The target is a WXG100 family type VII secretion target from Nocardioides.

Target sequence: MPEVGGDLETLRNLHKGLGELGDQAQDMKSKGDGHLNQAVWKGHNADKFRSAWNDFKPAFDKLQTALHEGRDDVRTQHNNIAAATGESASI

Starting binder sequence: MSIKEELKELKKEAKEELKEAKKNKEAKEFEEILKLIIEIIEFLLKLVEFFEKNEKLKEKVEKFVEKILNKLKEMIDFIIEVLEFIEELNQ

In silico complex, binder last:
Amino acid sequence: MPEVGGDLETLRNLHKGLGELGDQAQDMKSKGDGHLNQAVWKGHNADKFRSAWNDFKPAFDKLQTALHEGRDDVRTQHNNIAAATGESASI
Amino acid sequence: MSIKEELKELKKEAKEELKEAKKNKEAKEFEEILKLIIEIIEFLLKLVEFFEKNEKLKEKVEKFVEKILNKLKEMIDFIIEVLEFIEELNQ
């Protein structure tokens, strides 16, 4: 028999890590907005970096989505294996 | 050479520029921008480290990180140019 218990634990750790990283990607957007709101200066330099940040924000959105979709895929894989092997735990 | 080593080198550079920005009150406007850049680099390091043993996803993550890393390099290079210009104007 393959080591199903070890595989399930690995999938649970991956599920947790993907979820946490996705949450941190979303938190980065809020942190960036906060830093740029606290940048007290006028002129082209401030606008240039606000524009660059607006370019970054969609990338963090896409990252969060991909990480959480990966988390959901791992959950499905984990629960399918658990069901197929009689393991009662689901995530 | 590796994406992780590039991120660490860029983080060190950003921290050095943060120190320089704090020394000159005319350059303090970059303080919040550099703090944001450092936080982004730290998140990207966590992301790379989480996936570094995942042979399938490692390359996808590194491609994503490389795009952001290149943009951060451009931002830091611009900040350096502006800080050097400000220092020349201040005598």

All structures and effects on binding are computed rather than measured, and reflect how a structure prediction model judges the interface.

## Round 1: L45K

The substitution L45K, in binder helix 2, is predicted to destabilize the complex greatly. Neither side chain keeps steady contact with the target, although elsewhere binder E32 loses its hydrogen bond to target H35 and binder F43 separates from target F60. Replacing leucine with a charged residue may disturb the binder's own packing. The starting design remains the incumbent.

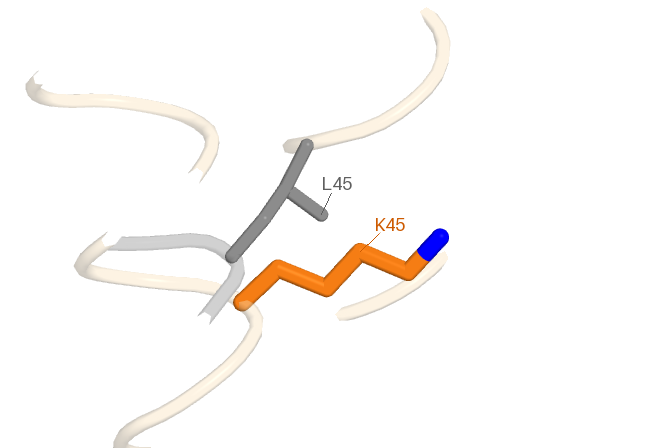
Binder substitution L45K, with no target residue near enough to draw; close-ups show old side chains in gray, new ones in orange and target residues in blue. These views use one predicted model apiece and draw its polar contacts as dashes; a bond that most other predictions lack is treated as absent in the text.

## Round 2: L47M, F50H, F78W

Together, L47M, F50H and F78W are predicted to destabilize the complex severely, and the variant cannot be placed reliably on the target. In the incumbent, L47 packs against target L63 and L67, F50 against target L14, G17, L18 and L21, and F78, in helix 3, against target K48 and F49. A polar histidine plausibly suits the leucine-rich patch poorly, but its effect is not isolated.

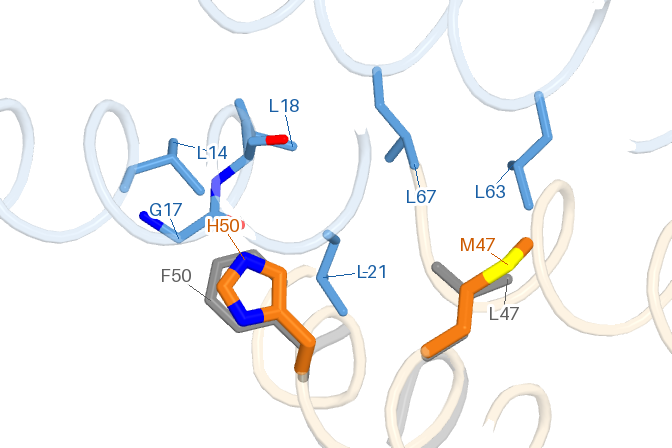
F50H and L47M, superposed on the incumbent's pose, with target L14, G17, L18, L21, L63 and L67.

## Round 3: E32G, M75L, F78E

Combining E32G, M75L and F78E lowers the predicted stability of the complex. Glycine gives up the hydrogen bond to target H35 and the packing against target Q38. Binder L75 retains target F49 but loses A52 and F56, while binder E78 only grazes target K48 and F49, where the phenylalanine packs. All three positions lose contact, so any could contribute.

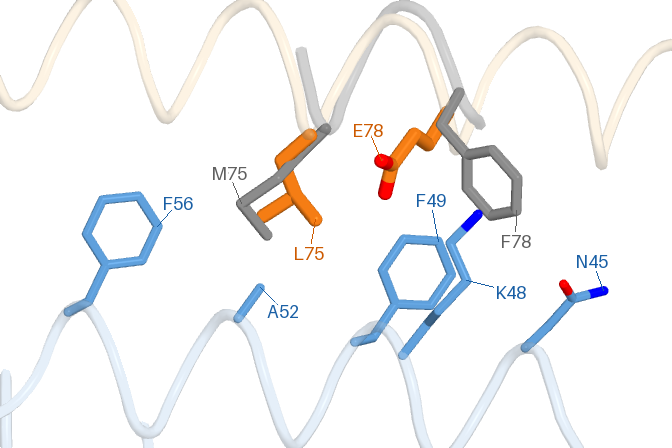
M75L and F78E with target N45, K48, F49, A52 and F56.

## Round 4: F50M, I68V, M75L

For F50M, I68V and M75L, the prediction is a large destabilization, with no dependable binding geometry. The incumbent's F50 covers the patch around target L18, and its I68 and M75 both meet target F56. Since all the replacements are nonpolar, hydrophobicity alone appears insufficient, and size and shape probably matter too.

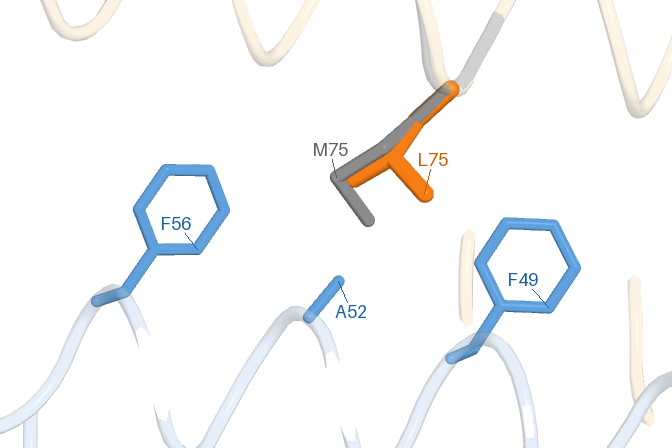
M75L, overlaid on the incumbent's pose, with target F49, A52 and F56.

## Round 5: E29K, F30H, E39A

The helix 2 substitutions E29K, F30H and E39A are predicted to destabilize the complex. Binder K29 and H30 both pack against target W41, and H30 hydrogen bonds to it, but the phenylalanine's contacts with target N45 and F49 disappear. Binder A39 keeps target M28 while losing the hydrogen bond to H35. These losses seem to outweigh the gains, which also include binder I37 meeting target F49.

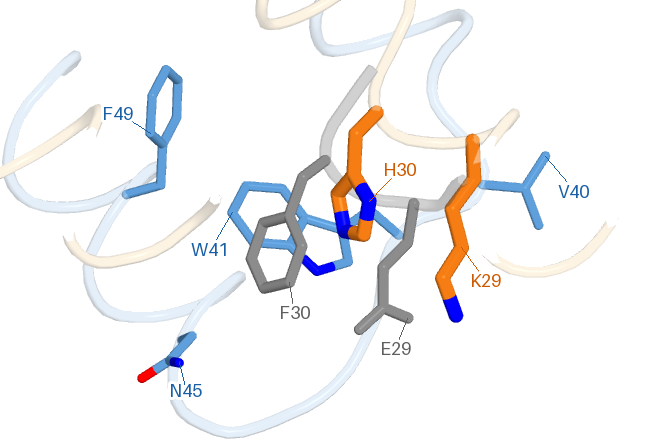
E29K and F30H with target V40, W41, N45 and F49.

## Round 6: K35V, I40R, K46L

With K35V, I40R and K46L, the complex is predicted to be far less stable, and the binder's placement is uncertain. In the incumbent, K35 rests on target H35, K46 skims target L21 and Q24, and I40 sits against target M28, W53 and F60. Burying arginine among those nonpolar side chains is a likely cost, although the other substitutions may add to it.

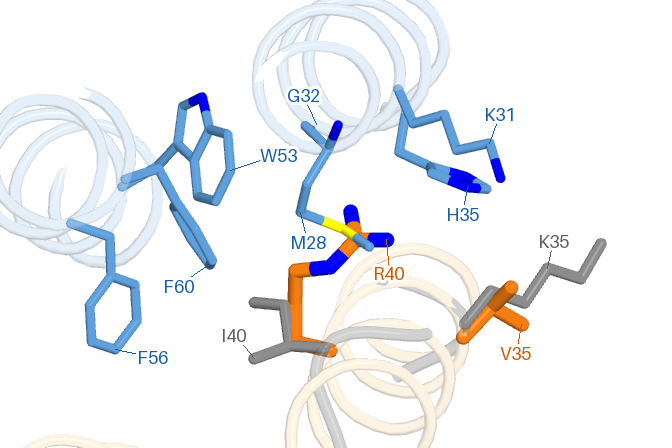
I40R and K35V, superposed on the incumbent's pose, with target M28, K31, G32, H35, W53, F56 and F60.

## Round 7: F30T, K46Q, M75Y

Introducing F30T, K46Q and M75Y is predicted to destabilize the complex. The short threonine keeps none of the phenylalanine's packing against target W41, N45 and F49, and binder Y75 holds target F49 and A52 but loses F56. A new hydrogen bond from binder Q46 to target Q24 apparently cannot compensate for leaving these aromatic residues less covered.

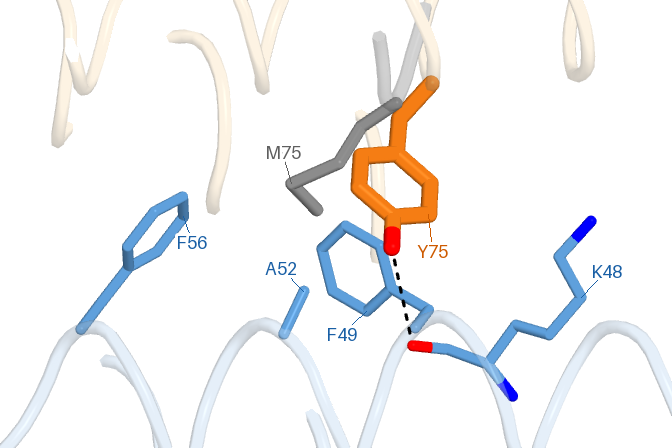
M75Y with target K48, F49, A52 and F56.

## Round 8: V82I, E88K

The helix 3 pair V82I and E88K gives a predicted loss of complex stability. Binder residue 82 only brushes target N45 as either valine or isoleucine, and residue 88 has no lasting target contact in either form. The contacts do not explain the result.

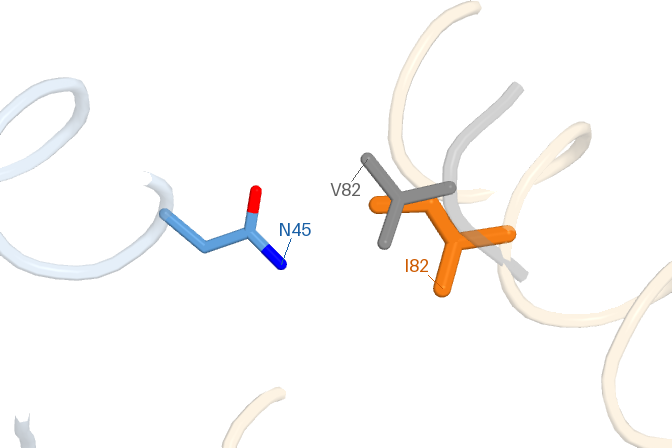
V82I with target N45.

## Round 9: F50I

On its own, F50I is predicted to destabilize the complex sharply, leaving no trustworthy bound arrangement. This isolates binder position 50, also altered in rounds 2 and 4. Target G17 has no side chain and probably leaves a hollow among L14, L18 and L21, which a flat phenyl ring fills better than a shorter, branched isoleucine.

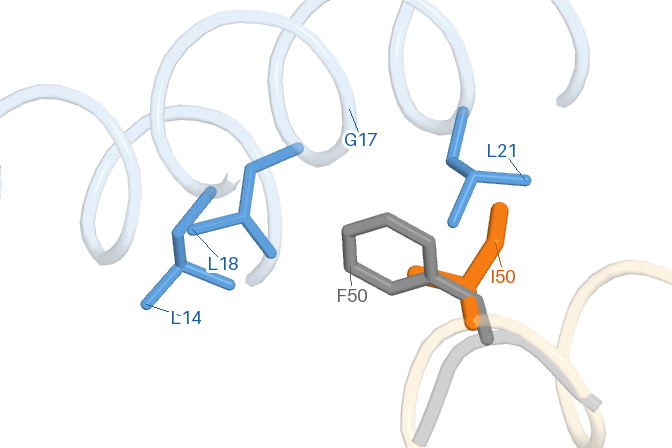
F50I, overlaid on the incumbent's pose, with target L14, G17, L18 and L21.

## Round 10: F30Y, E32I, V82I

Together, F30Y, E32I and V82I are predicted to stabilize the complex. Binder Y30 preserves aromatic packing against target W41 and F49 and adds a hydrogen bond to N45. Binder I32 still packs against target H35, without the former hydrogen bond, and binder I82 now reaches target N45 and F49. Elsewhere, binder E39 gains a salt bridge with target K31.

Tyrosine may help by adding a polar group while keeping the contact with target F49 that histidine and threonine lose, but its contribution is not isolated. All three substitutions enter the new incumbent.

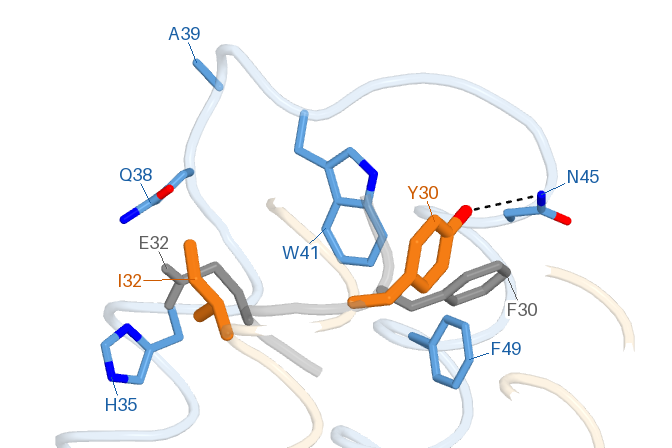
F30Y and E32I with target H35, Q38, A39, W41, N45 and F49.

## Round 11: K67V, E88K

Adding K67V and E88K in helix 3 raises the predicted stability of the complex. Neither position contacts the target steadily before or after, and binder M75 loses target A52, so the contacts offer no explanation. E88K also appears in the unfavorable pair of round 8, which leaves its own effect unclear. Both substitutions are carried forward.

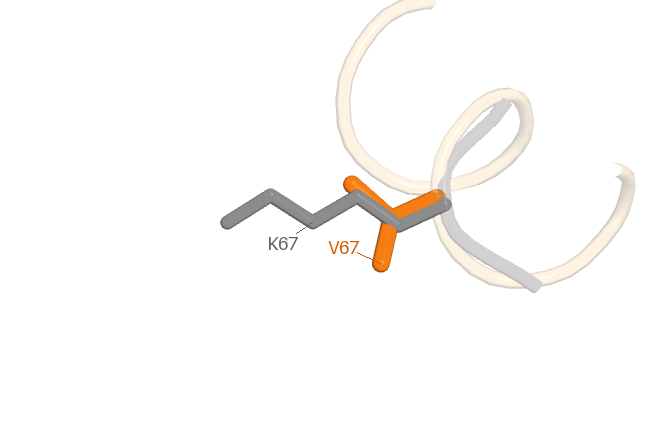
K67V, with no target residue close enough to show.

## Round 12: F43L, L47D

The pair F43L and L47D is predicted to destabilize the complex strongly. Binder L43 keeps target Q24, A25 and M28 but loses L21. Binder D47 makes only glancing contact with target L21, L63 and L67, against which the leucine packs. A carboxylate is costly to desolvate and has no partner among these leucines, making it the likelier cause, though F43L cannot be excluded.

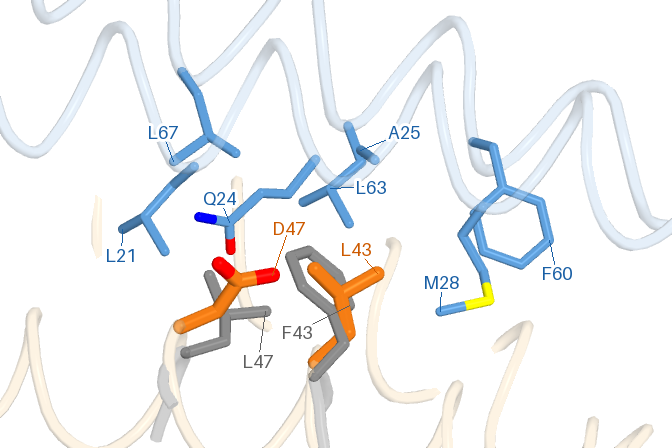
F43L and L47D with target L21, Q24, A25, M28, F60, L63 and L67.

## Round 13: V48A

The single substitution V48A, in helix 2, is predicted to stabilize the complex. Neither valine nor alanine engages the target consistently, but binder V61 gains packing against target L67. The smaller, helix-favoring alanine may let the binder's helices settle differently against the target. This variant becomes the incumbent.

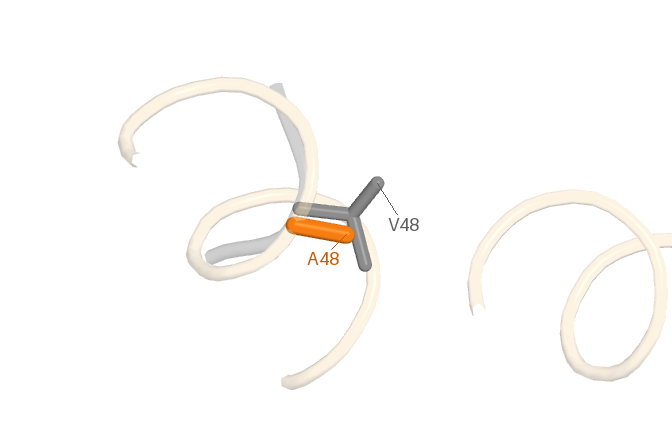
V48A, with no target residue within drawing distance.

## Round 14: L57Y, F78R

For L57Y and F78R, both in helix 3, a large destabilization of the complex is predicted. Tyrosine loses the leucine's contact with target L18. Binder R78 still packs against target F49 and hydrogen bonds to N45, but brings a positive charge close to target K48. Lost packing and charge repulsion could both contribute.

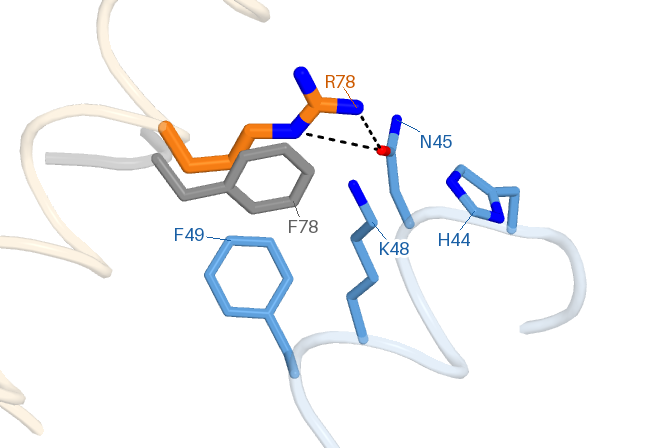
F78R with target H44, N45, K48 and F49.

## Round 15: L57H

By itself, L57H makes the predicted complex much less stable. Like tyrosine, histidine fails to hold target L18. The distant losses also match those of the round 14 variant: binder Y30, L36 and L47 stop packing against target N45, H35 and L21, respectively. Binder L57 may therefore help seat the whole interface, and round 14 need not be explained by its arginine.

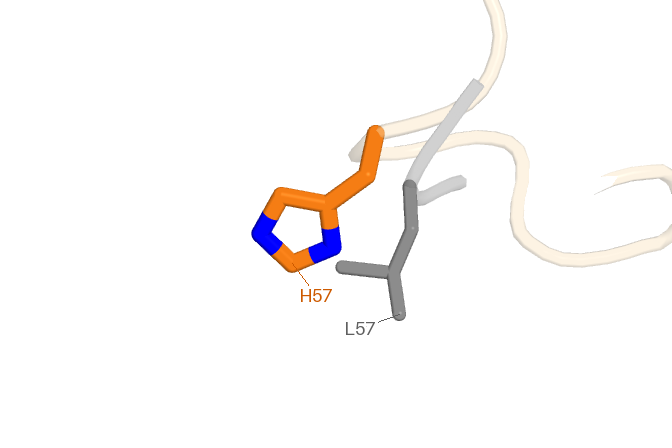
L57H, with the incumbent superposed on the new pose and no target residue near enough to draw.

## Round 16: E39W, K46T, I82Y

The combination of E39W, K46T and I82Y is predicted to destabilize the complex greatly. Binder W39 packs against target M28 and K31 but cannot form the glutamate's salt bridge. Binder T46 loses the hydrogen bond that the incumbent's lysine makes to target Q24, and binder Y82 leaves target F49. Binder Y30 also stops packing against target W41 and N45, so both polar and nonpolar losses may matter.

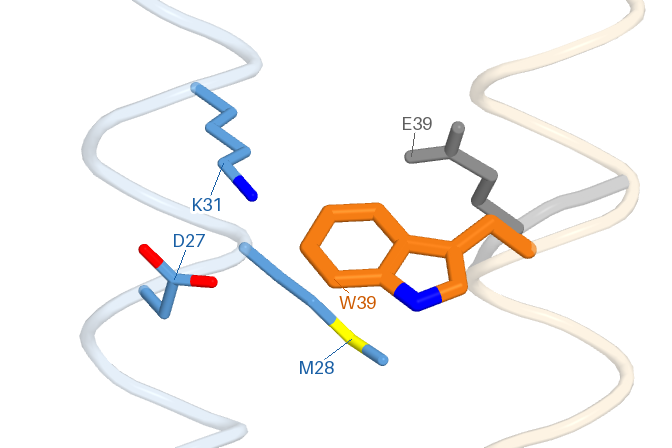
E39W with target D27, M28 and K31.

## Round 17: L47Q, K71M

With L47Q and K71M, the predicted stability of the complex falls. Binder Q47 keeps target L21 and L63 but loses L67. Binder M71 packs against target W53 and F56 at the expense of the lysine's salt bridge with D55. New packing, including binder I40 against target W53, apparently does not offset the lost ion pair and a polar amide among leucines.

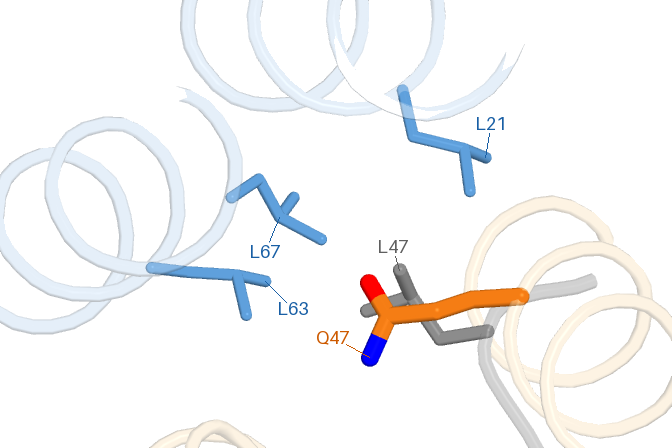
L47Q with target L21, L63 and L67.

## The final design and what the target favors

The best design is the incumbent from round 13, which carries F30Y, E32I, V48A, K67V, V82I and E88K. Its complex is predicted to be far more stable than that of the starting design.

Final binder sequence: MSIKEELKELKKEAKEELKEAKKNKEAKEYEIILKLIIEIIEFLLKLAEFFEKNEKLKEKVEKFVEVILNKLKEMIDFIIEILEFIEKLNQ

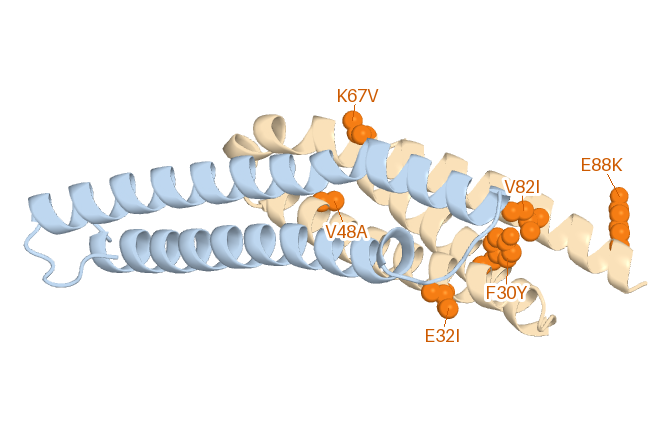
The whole final complex, with the target in pale blue, the binder in pale orange and side chains that differ from the start as orange spheres.

The predictions favor a closely fitted hydrophobic face on binder helices 2 and 3. At one end, binder F43, L47, F50, F51, L57 and V61 cover the surface around target L18, L21, L63 and L67. Single substitutions give the clearest support for phenylalanine at 50 and leucine at 57. In the middle, binder I40 and I68 meet target F60, and binder M75 spans target F49 and F56. At the other end, binder Y30, F78, I79 and I82 gather around target F49, with the tyrosine ring also reaching W41.

The favored polar residues have specific partners: binder E39 and K71 form salt bridges with target K31 and D55, and binder Y30 and K46 hydrogen bond to target N45 and Q24, respectively. Evidence for these comes only from combined substitutions. Away from direct contact, alanine is preferred to valine at binder position 48, and leucine to lysine at 45.

The predictions argue against shrinking the binder's interface aromatics, giving up its salt bridges for more hydrophobic packing, or placing charged or polar side chains at binder positions 40, 47, 50, 57 and 78.